Antibody mutations at the surface of a Paracoccus BLUF protein

An arginine projected from a helix of the target, a BLUF domain-containing protein from an unclassified Paracoccus, beside a loop rich in glycine and valine. The starting binder, an antibody Fv, lay across both features. All structures and binding outcomes described here came from computational prediction, and none was measured.

Target sequence: MECAFLLYKSRTGVQPRSAECSDILASARRRNEELHLSGYLHLEDGQFYQWLEGPEAALNQVAALIEADPRHYDMTYLWRGTQPQRMFGDWHMGFGSADPGTLFDWVVRSGVTVGDVAGFARGLLGFMLAGARQQQG

Starting design: VH: QVQLQQSAAELARPGASVKMSCKASGYTFTEHFMHWVKQRPGQGLEWIGYIDPSTGYTEYNQNFKDKTTLTADKSSSTAYMQLNSLTSEDSAVYYCARPDPENKRDYWGQGTLVTVSA VL: DIVLTQSPASLAVSLGQRATISCRASESLLFNGVNYLNWFQQTPGQPPKLLIYGASKLASGVPARFSGSGSGTDFSLNIHPMEEDDTAMYFCQQALDYPMTFGGGTKLEIK

Modelled complex:
Amino acid sequence: MECAFLLYKSRTGVQPRSAECSDILASARRRNEELHLSGYLHLEDGQFYQWLEGPEAALNQVAALIEADPRHYDMTYLWRGTQPQRMFGDWHMGFGSADPGTLFDWVVRSGVTVGDVAGFARGLLGFMLAGARQQQG
Amino acid sequence: QVQLQQSAAELARPGASVKMSCKASGYTFTEHFMHWVKQRPGQGLEWIGYIDPSTGYTEYNQNFKDKTTLTADKSSSTAYMQLNSLTSEDSAVYYCARPDPENKRDYWGQGTLVTVSA
Amino acid sequence: DIVLTQSPASLAVSLGQRATISCRASESLLFNGVNYLNWFQQTPGQPPKLLIYGASKLASGVPARFSGSGSGTDFSLNIHPMEEDDTAMYFCQQALDYPMTFGGGTKLEIK
């Protein structure tokens, strides 16, 4: 069974160590467990970056909820599609945050430029996977 | 140990094609982009392009787009670069390189020398 | 294409002294607070090796005697103290826009 996925960015006033951020994560993890979704949320420089994956119908329902969530704005999808299997199967919602510029430093070291939208999305996935691995070990 | 082992030097005639390889070991081949770089003797470095081995997606320097084809074979963990319609300007060392942003370093193959001679 | 101009083309420095290599970009490499400039070292007969990324950040395993500075269009690589192993070609490289480009290189030698 193929796994649907999405990747988006958005702007937010939420701070990484705030109660609001903790509430977002707790809610996301509960919902993802119930709906068999997995993913990773990165917060840096007033922006959310999120990968979500799982059953297509569930993913579309949660995407609609994310689009309506007032805790962020200016949401832009970077990548959507299907894939053979999950990338974050061990995570209902992984989380990371970093100082401004950390993501861009990492993506540039992947060998992509600012204007390479497809390369950026792929590099961002790699960044999130590295973050998840570092938290496990 | 991460290693990038490139194929042997090539001697070719003008107008011919060559296909060189870059065999990766010591890491998960599909998790990292593979870049290719040209270096002519006494000249600087030129970026050719990259391939994402997981999807086959490529980006090319426009100057090389009609000259080169980048491919990858997941089953053998090998990236390939084919050069077409060779001229003397294609005589150079060609490197494959794998950035490793997680570990803040890079890995390079030893280079493949291509010599185009009439 | 973004042109990178390195100077000097060749530099000889006494052991223990400071070597400074300049890289000037034809347009600003600063985007969202990040400078998209890297420095590479290439010893004779070897492939290039990453030294500095993001203008000033040391790559893994690079000695602290290497440092990078600058922003926008003007960047420098410093080596202090100069050691015998530092004899090499040095290249700056921009990753802001395609095609990614390199400076012409600086040959660094022991005086």

Binder residues are marked HC (heavy chain) or LC (light chain), and unmarked residues belong to the target. Numbering is sequential along each chain. Each trial was built on and compared with the best design so far, called the reference.

Trial 1. HC Thr55Asp changed a CDR-H2 threonine that only grazed the helical arginine, Arg122. The predicted gain was large, and this design became the reference. The aspartate formed a salt bridge with Arg122, probably helping by placing negative charge beside the positive guanidinium group.

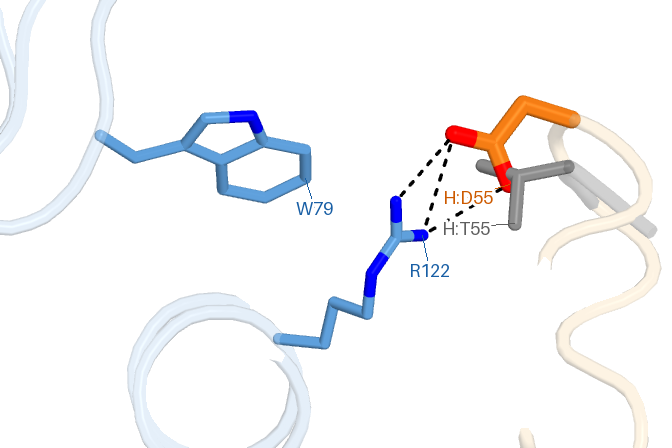
HC Thr55Asp near Trp79 and Arg122, with the old side chain gray, the new one orange and target residues blue. Dashes in these pictures mark polar contacts in a single prediction; the discussion ignores those that don't recur across predictions.

Trial 2. HC Tyr50Trp in CDR-H2 came with LC Tyr36Thr in CDR-L1. The HC tyrosine had touched Val112 and hydrogen-bonded to Asp116, while the LC tyrosine had rested on Val108 and Val114. By the model, the pair was more likely to bind, and both mutations were kept. The tryptophan spanned Val112, Gly119 and Arg122, the threonine retained only Val108, and LC Leu96 lost its hold on Val114. The broader ring may have offset these losses, but neither mutation was tested alone.

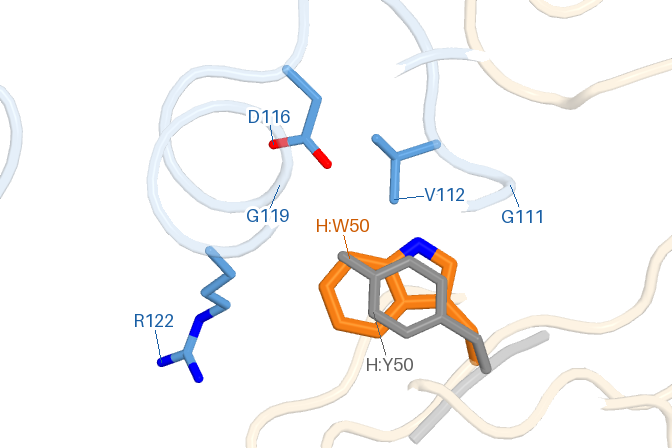
HC Tyr50Trp among Val112, Asp116, Gly119 and Arg122.

Trial 3. LC Leu96Tyr and LC Tyr98Asn altered CDR-L3. The leucine had skimmed the loop from Thr113 to Gly115, and the tyrosine had contacted Thr113 and hydrogen-bonded to Asp116. A predicted gain made this the new reference. LC Tyr96 formed a backbone-to-backbone hydrogen bond with Gly115, and LC Asn98 bonded to Thr113. Together they may have matched the loop's exposed polar groups better.

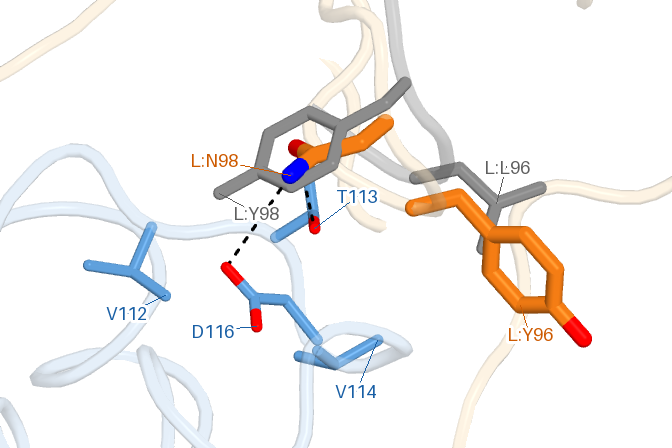
LC Leu96Tyr and LC Tyr98Asn beside Thr113, Val114 and Asp116.

Trial 4. HC Trp50Tyr reverted the ring lying over Val112, Gly119 and Arg122, while LC Asn32Arg replaced a CDR-L1 residue touching Phe104. The prediction was about the same, so the reference stood. The tyrosine recovered its bond to Asp116, and the arginine added a salt bridge to Asp45 and a hydrogen bond to Gln47. These polar contacts brought no evident net benefit.

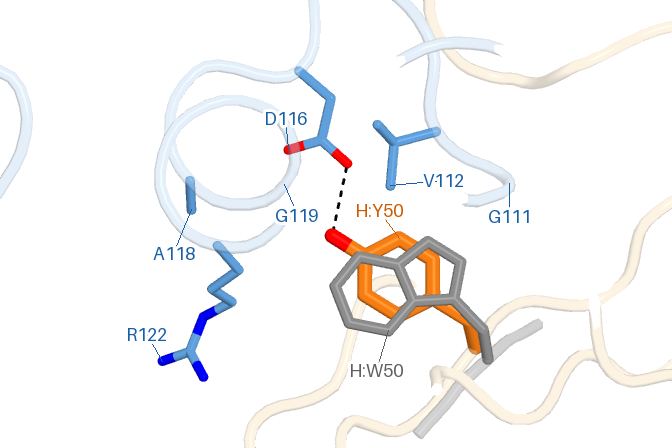
HC Trp50Tyr with Val112, Asp116, Gly119 and Arg122.

Trial 5. LC Asn32Arg was made alone, again replacing the asparagine against Phe104. The design was about as likely to bind, by the model, and was not kept. The Asp45 salt bridge reappeared, perhaps only repaying the cost of removing water from the charges. Read with trial 4, this suggested that tyrosine and tryptophan served similarly at HC position 50.

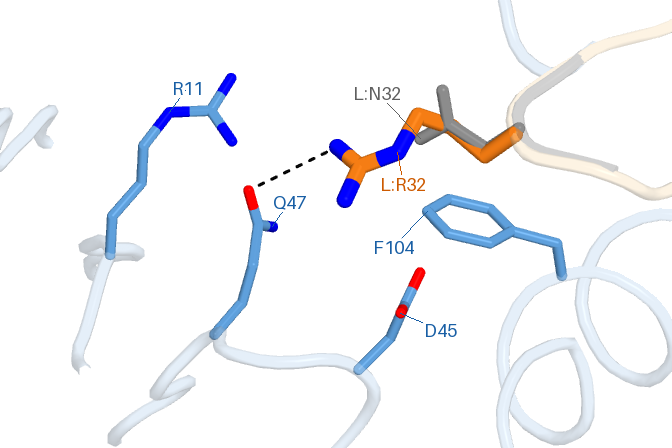
LC Asn32Arg near Arg11, Asp45, Gln47 and Phe104.

Trial 6. HC Phe33Asp changed a CDR-H1 ring lying against Ser110, Val112, Arg122 and Gly123, and HC Asp52Leu changed a CDR-H2 salt-bridge partner of Arg122. A large predicted loss followed, and both were discarded. The new aspartate hardly reached the target, while the leucine touched Arg122 without balancing its charge. Losing aromatic packing and charge pairing together was the likely cause.

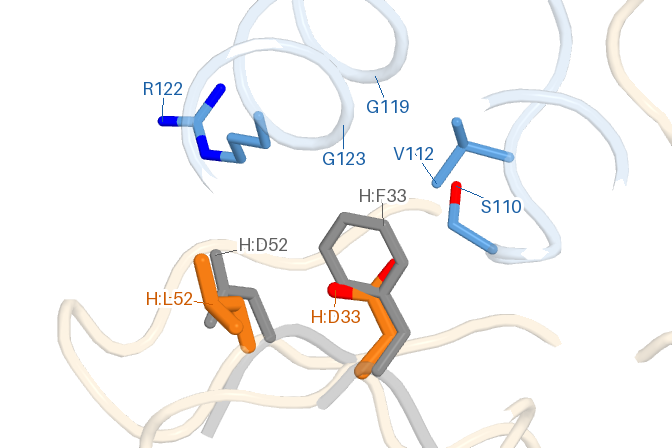
HC Phe33Asp and HC Asp52Leu with Ser110, Val112, Arg122 and Gly123.

Trial 7. LC Phe31Tyr added a hydroxyl to a CDR-L1 ring that contacted Phe104 and Val114. Predicted binding was essentially unchanged, and the reference remained. Tyrosine met the same partners, suggesting that the hydroxyl added little to this nonpolar contact.

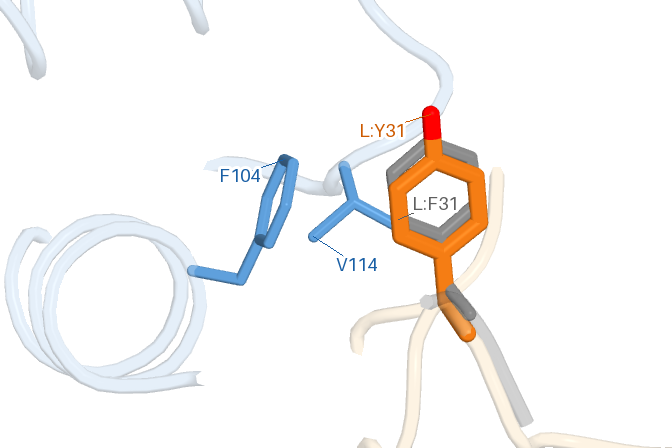
LC Phe31Tyr beside Phe104 and Val114.

Trial 8. HC His35Ser, in CDR-H1, was combined with LC Phe31Tyr, LC Asn32Arg and LC Thr36Phe. The histidine had hydrogen-bonded to the Gly111 backbone, and the LC residues had between them touched Phe104, Val108 and Val114. The model rated the combination more likely to bind, and all four were carried forward. LC Phe36 nestled against Phe104, Val107, Val108 and Val114, LC Arg32 engaged Asp45 and Gln47, and LC Tyr31 kept the old contacts. HC Ser35 only brushed Gly111, while the unchanged LC Asn38 gained a bond to the Val108 backbone. Since the mutations at LC positions 31 and 32 had been neutral singly, fuller hydrophobic packing by LC Phe36 was a plausible explanation, though it was never isolated.

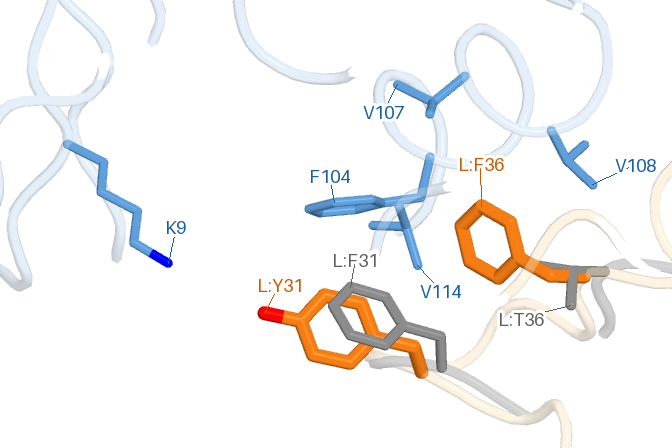
LC Thr36Phe and LC Phe31Tyr among Phe104, Val107, Val108 and Val114.

Trial 9. HC Asp55Gly replaced a salt-bridge partner of Arg122, and LC Ala95Gln replaced a CDR-L3 alanine whose backbone bonded to that of Val114. The result was a predicted loss, and neither was kept. Glycine made no lasting contact. Glutamine bonded to the backbones of Val107, Val108 and Val112, but the Val114 bond vanished, as did the bonds from LC Asn38 and LC Asn98. Given trial 1, the missing salt bridge probably contributed.

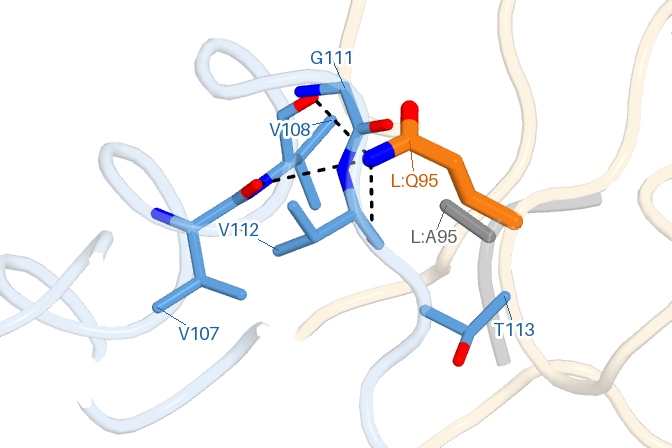
LC Ala95Gln near Val107, Val108 and Val112.

Trial 10. HC Glu102Phe in CDR-H3 accompanied LC Asn38Tyr in CDR-L1. The glutamate had touched Trp106 and Ala130 and paired with Arg133, and the asparagine had bonded to the Val108 backbone. This design was less likely to bind, by the model, and was set aside. The tyrosine preserved the backbone bond and the phenylalanine preserved the packing, so the lost Arg133 salt bridge was a reasonable suspect. Contacts from LC Tyr53 to Val108 and LC Met100 to Gly111 also disappeared.

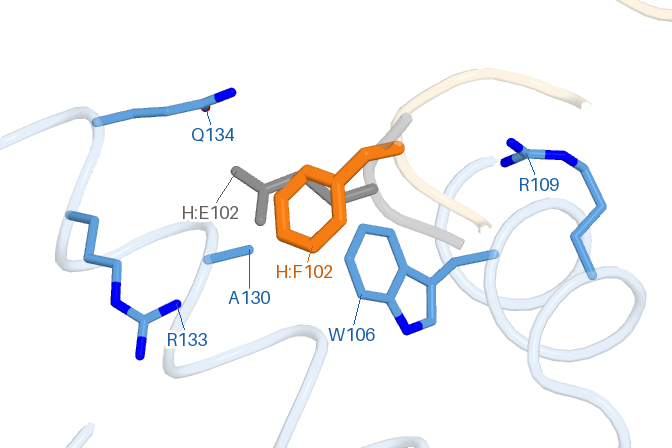
HC Glu102Phe with Trp106, Ala130 and Arg133.

Trial 11. LC Val34Leu and LC Leu37Phe enlarged two CDR-L1 residues, the first resting on Gly101 and Phe104, the second scarcely reaching Val108. The model predicted a loss, leaving the reference in place. LC Leu34 added contact with Asp105, LC Phe37 stayed peripheral, and LC Arg32 lost its bond to the Asp45 backbone. These small changes did not clearly explain the result.

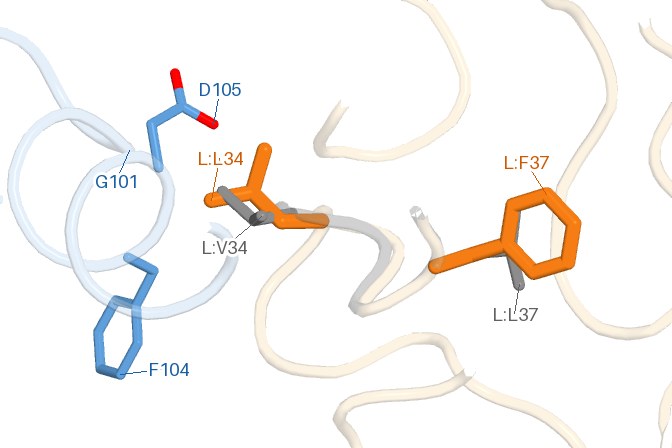
LC Val34Leu and LC Leu37Phe with Gly101, Phe104 and Asp105.

Trial 12. HC Ser35Asp replaced the serine that brushed Gly111. Neither gain nor loss was predicted, and serine stayed. The aspartate sat more closely against Gly111 and HC Trp50 gained a hydrogen bond to Asp116, but HC Glu102 left Ala130. The changes may have cancelled out.

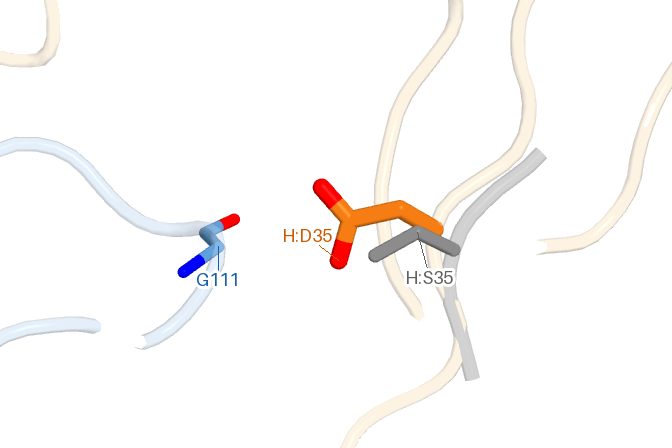
HC Ser35Asp beside Gly111.

Trial 13. HC Phe33Val, HC Pro101Ile, LC Arg32Lys and LC Asn38Arg were made together. The phenylalanine had covered Val112 and Arg122, and the CDR-H3 proline had met Trp106, Arg109 and Ser110. The arginine had engaged Asp45, Gln47 and Phe104, and the asparagine Val108. Binding became less likely in the model, and all four were dropped. Isoleucine preserved the proline's contacts, but valine fell short of Arg122 and LC Arg38 lost the backbone bond. LC Lys32 left Asp45 and Gln47 and lay near the like-charged Arg11. Any of these changes could have contributed.

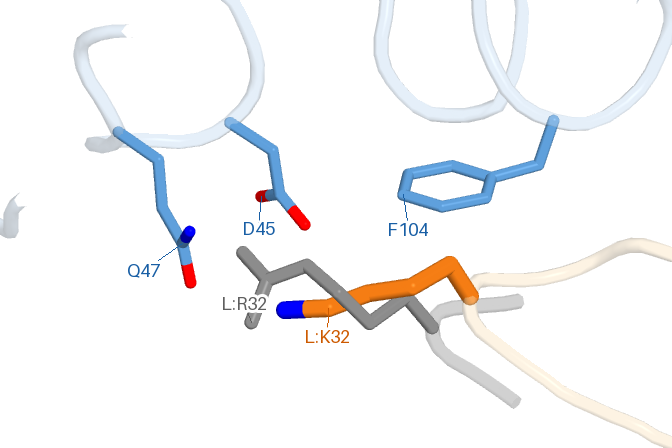
LC Arg32Lys near Asp45, Gln47 and Phe104.

Trial 14. HC Ser35Asn and HC Tyr57Arg joined LC Ala95Val and LC Met100Phe. The serine had grazed Gly111, and the CDR-H2 tyrosine had leaned on Ala118 and Arg122. In CDR-L3, the alanine had bonded to Val114 and the methionine had lain along Gly111 to Thr113. The predicted loss was large, and the reference held. LC Phe100 kept the loop contacts, but HC Asn35 made no stable contact and LC Val95 lost the Val114 bond. Arg122 lost its contacts with HC positions 50, 55 and 57, possibly because the new arginine repelled it.

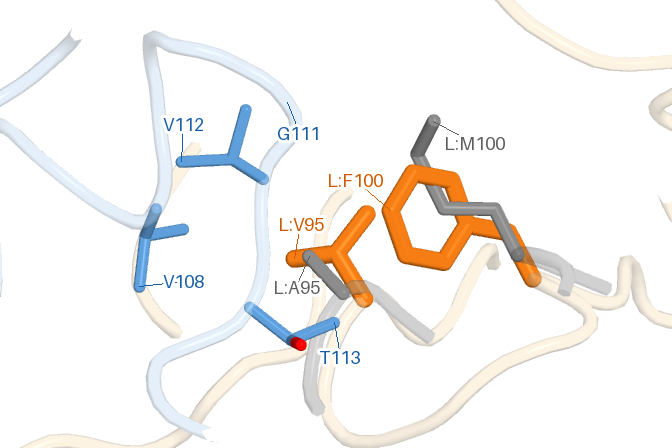
LC Met100Phe and LC Ala95Val with Val108, Gly111, Val112 and Thr113.

Trial 15. HC Trp50Asp and HC Asp55Asn changed partners of Arg122, alongside LC Tyr53Thr, at a framework position touching Val108 and Arg109, and LC Tyr96Lys, at a position bonded to Gly115. By the model, this design was far less likely to bind, and it was rejected. The lysine kept the backbone bond and added one to Val114, while the threonine lost Val108. HC Asp50 and HC Asn55 made only glancing contacts. As in trial 6, removing both a ring and a salt bridge from Arg122 offered a likely explanation.

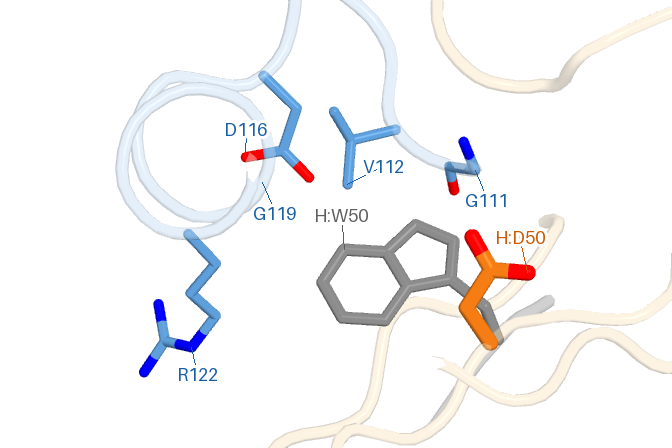
HC Trp50Asp among Val112, Asp116, Gly119 and Arg122.

The best design was that of trial 8, a large predicted gain over the start, with a confidently modelled interface. It carried His35Ser, Tyr50Trp and Thr55Asp on HC, and Phe31Tyr, Asn32Arg, Tyr36Phe, Leu96Tyr and Tyr98Asn on LC.

Final design: VH: QVQLQQSAAELARPGASVKMSCKASGYTFTEHFMSWVKQRPGQGLEWIGWIDPSDGYTEYNQNFKDKTTLTADKSSSTAYMQLNSLTSEDSAVYYCARPDPENKRDYWGQGTLVTVSA VL: DIVLTQSPASLAVSLGQRATISCRASESLLYRGVNFLNWFQQTPGQPPKLLIYGASKLASGVPARFSGSGSGTDFSLNIHPMEEDDTAMYFCQQAYDNPMTFGGGTKLEIK

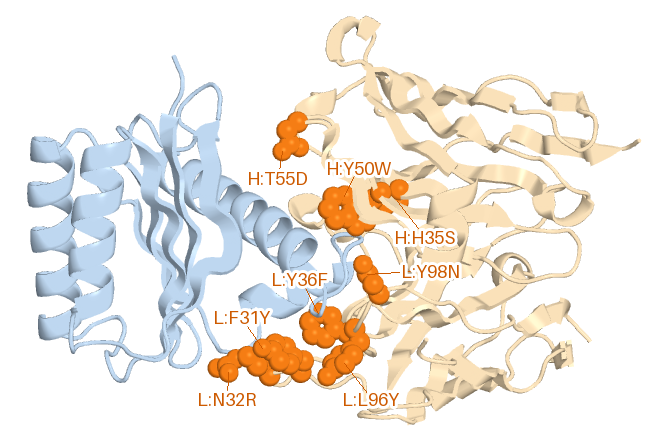
The final complex, with the target pale blue, the binder pale orange and side chains that differ from the start as orange spheres.

The predictions favored surrounding Arg122 with aspartates at HC positions 52 and 55 and aromatic rings at HC positions 33, 50 and 57. Only HC Asp55 was shown to give a predicted gain on its own. Elsewhere, the favored design placed aromatic rings at LC positions 31 and 36 against the hydrophobic patch around Phe104 and Val114, and paired HC Glu102 with Arg133. Hydrogen bonds came from the small LC Ala95, the backbone of LC position 96, and asparagines at LC positions 38 and 98.

The predictions disfavored combinations that stripped rings or acids from around Arg122, put positive charge near it, removed the Arg133 salt bridge, or added bulk at LC positions 34, 37, 38 and 95. Extra polar contacts, such as the salt bridge to Asp45, were not always enough for a predicted gain.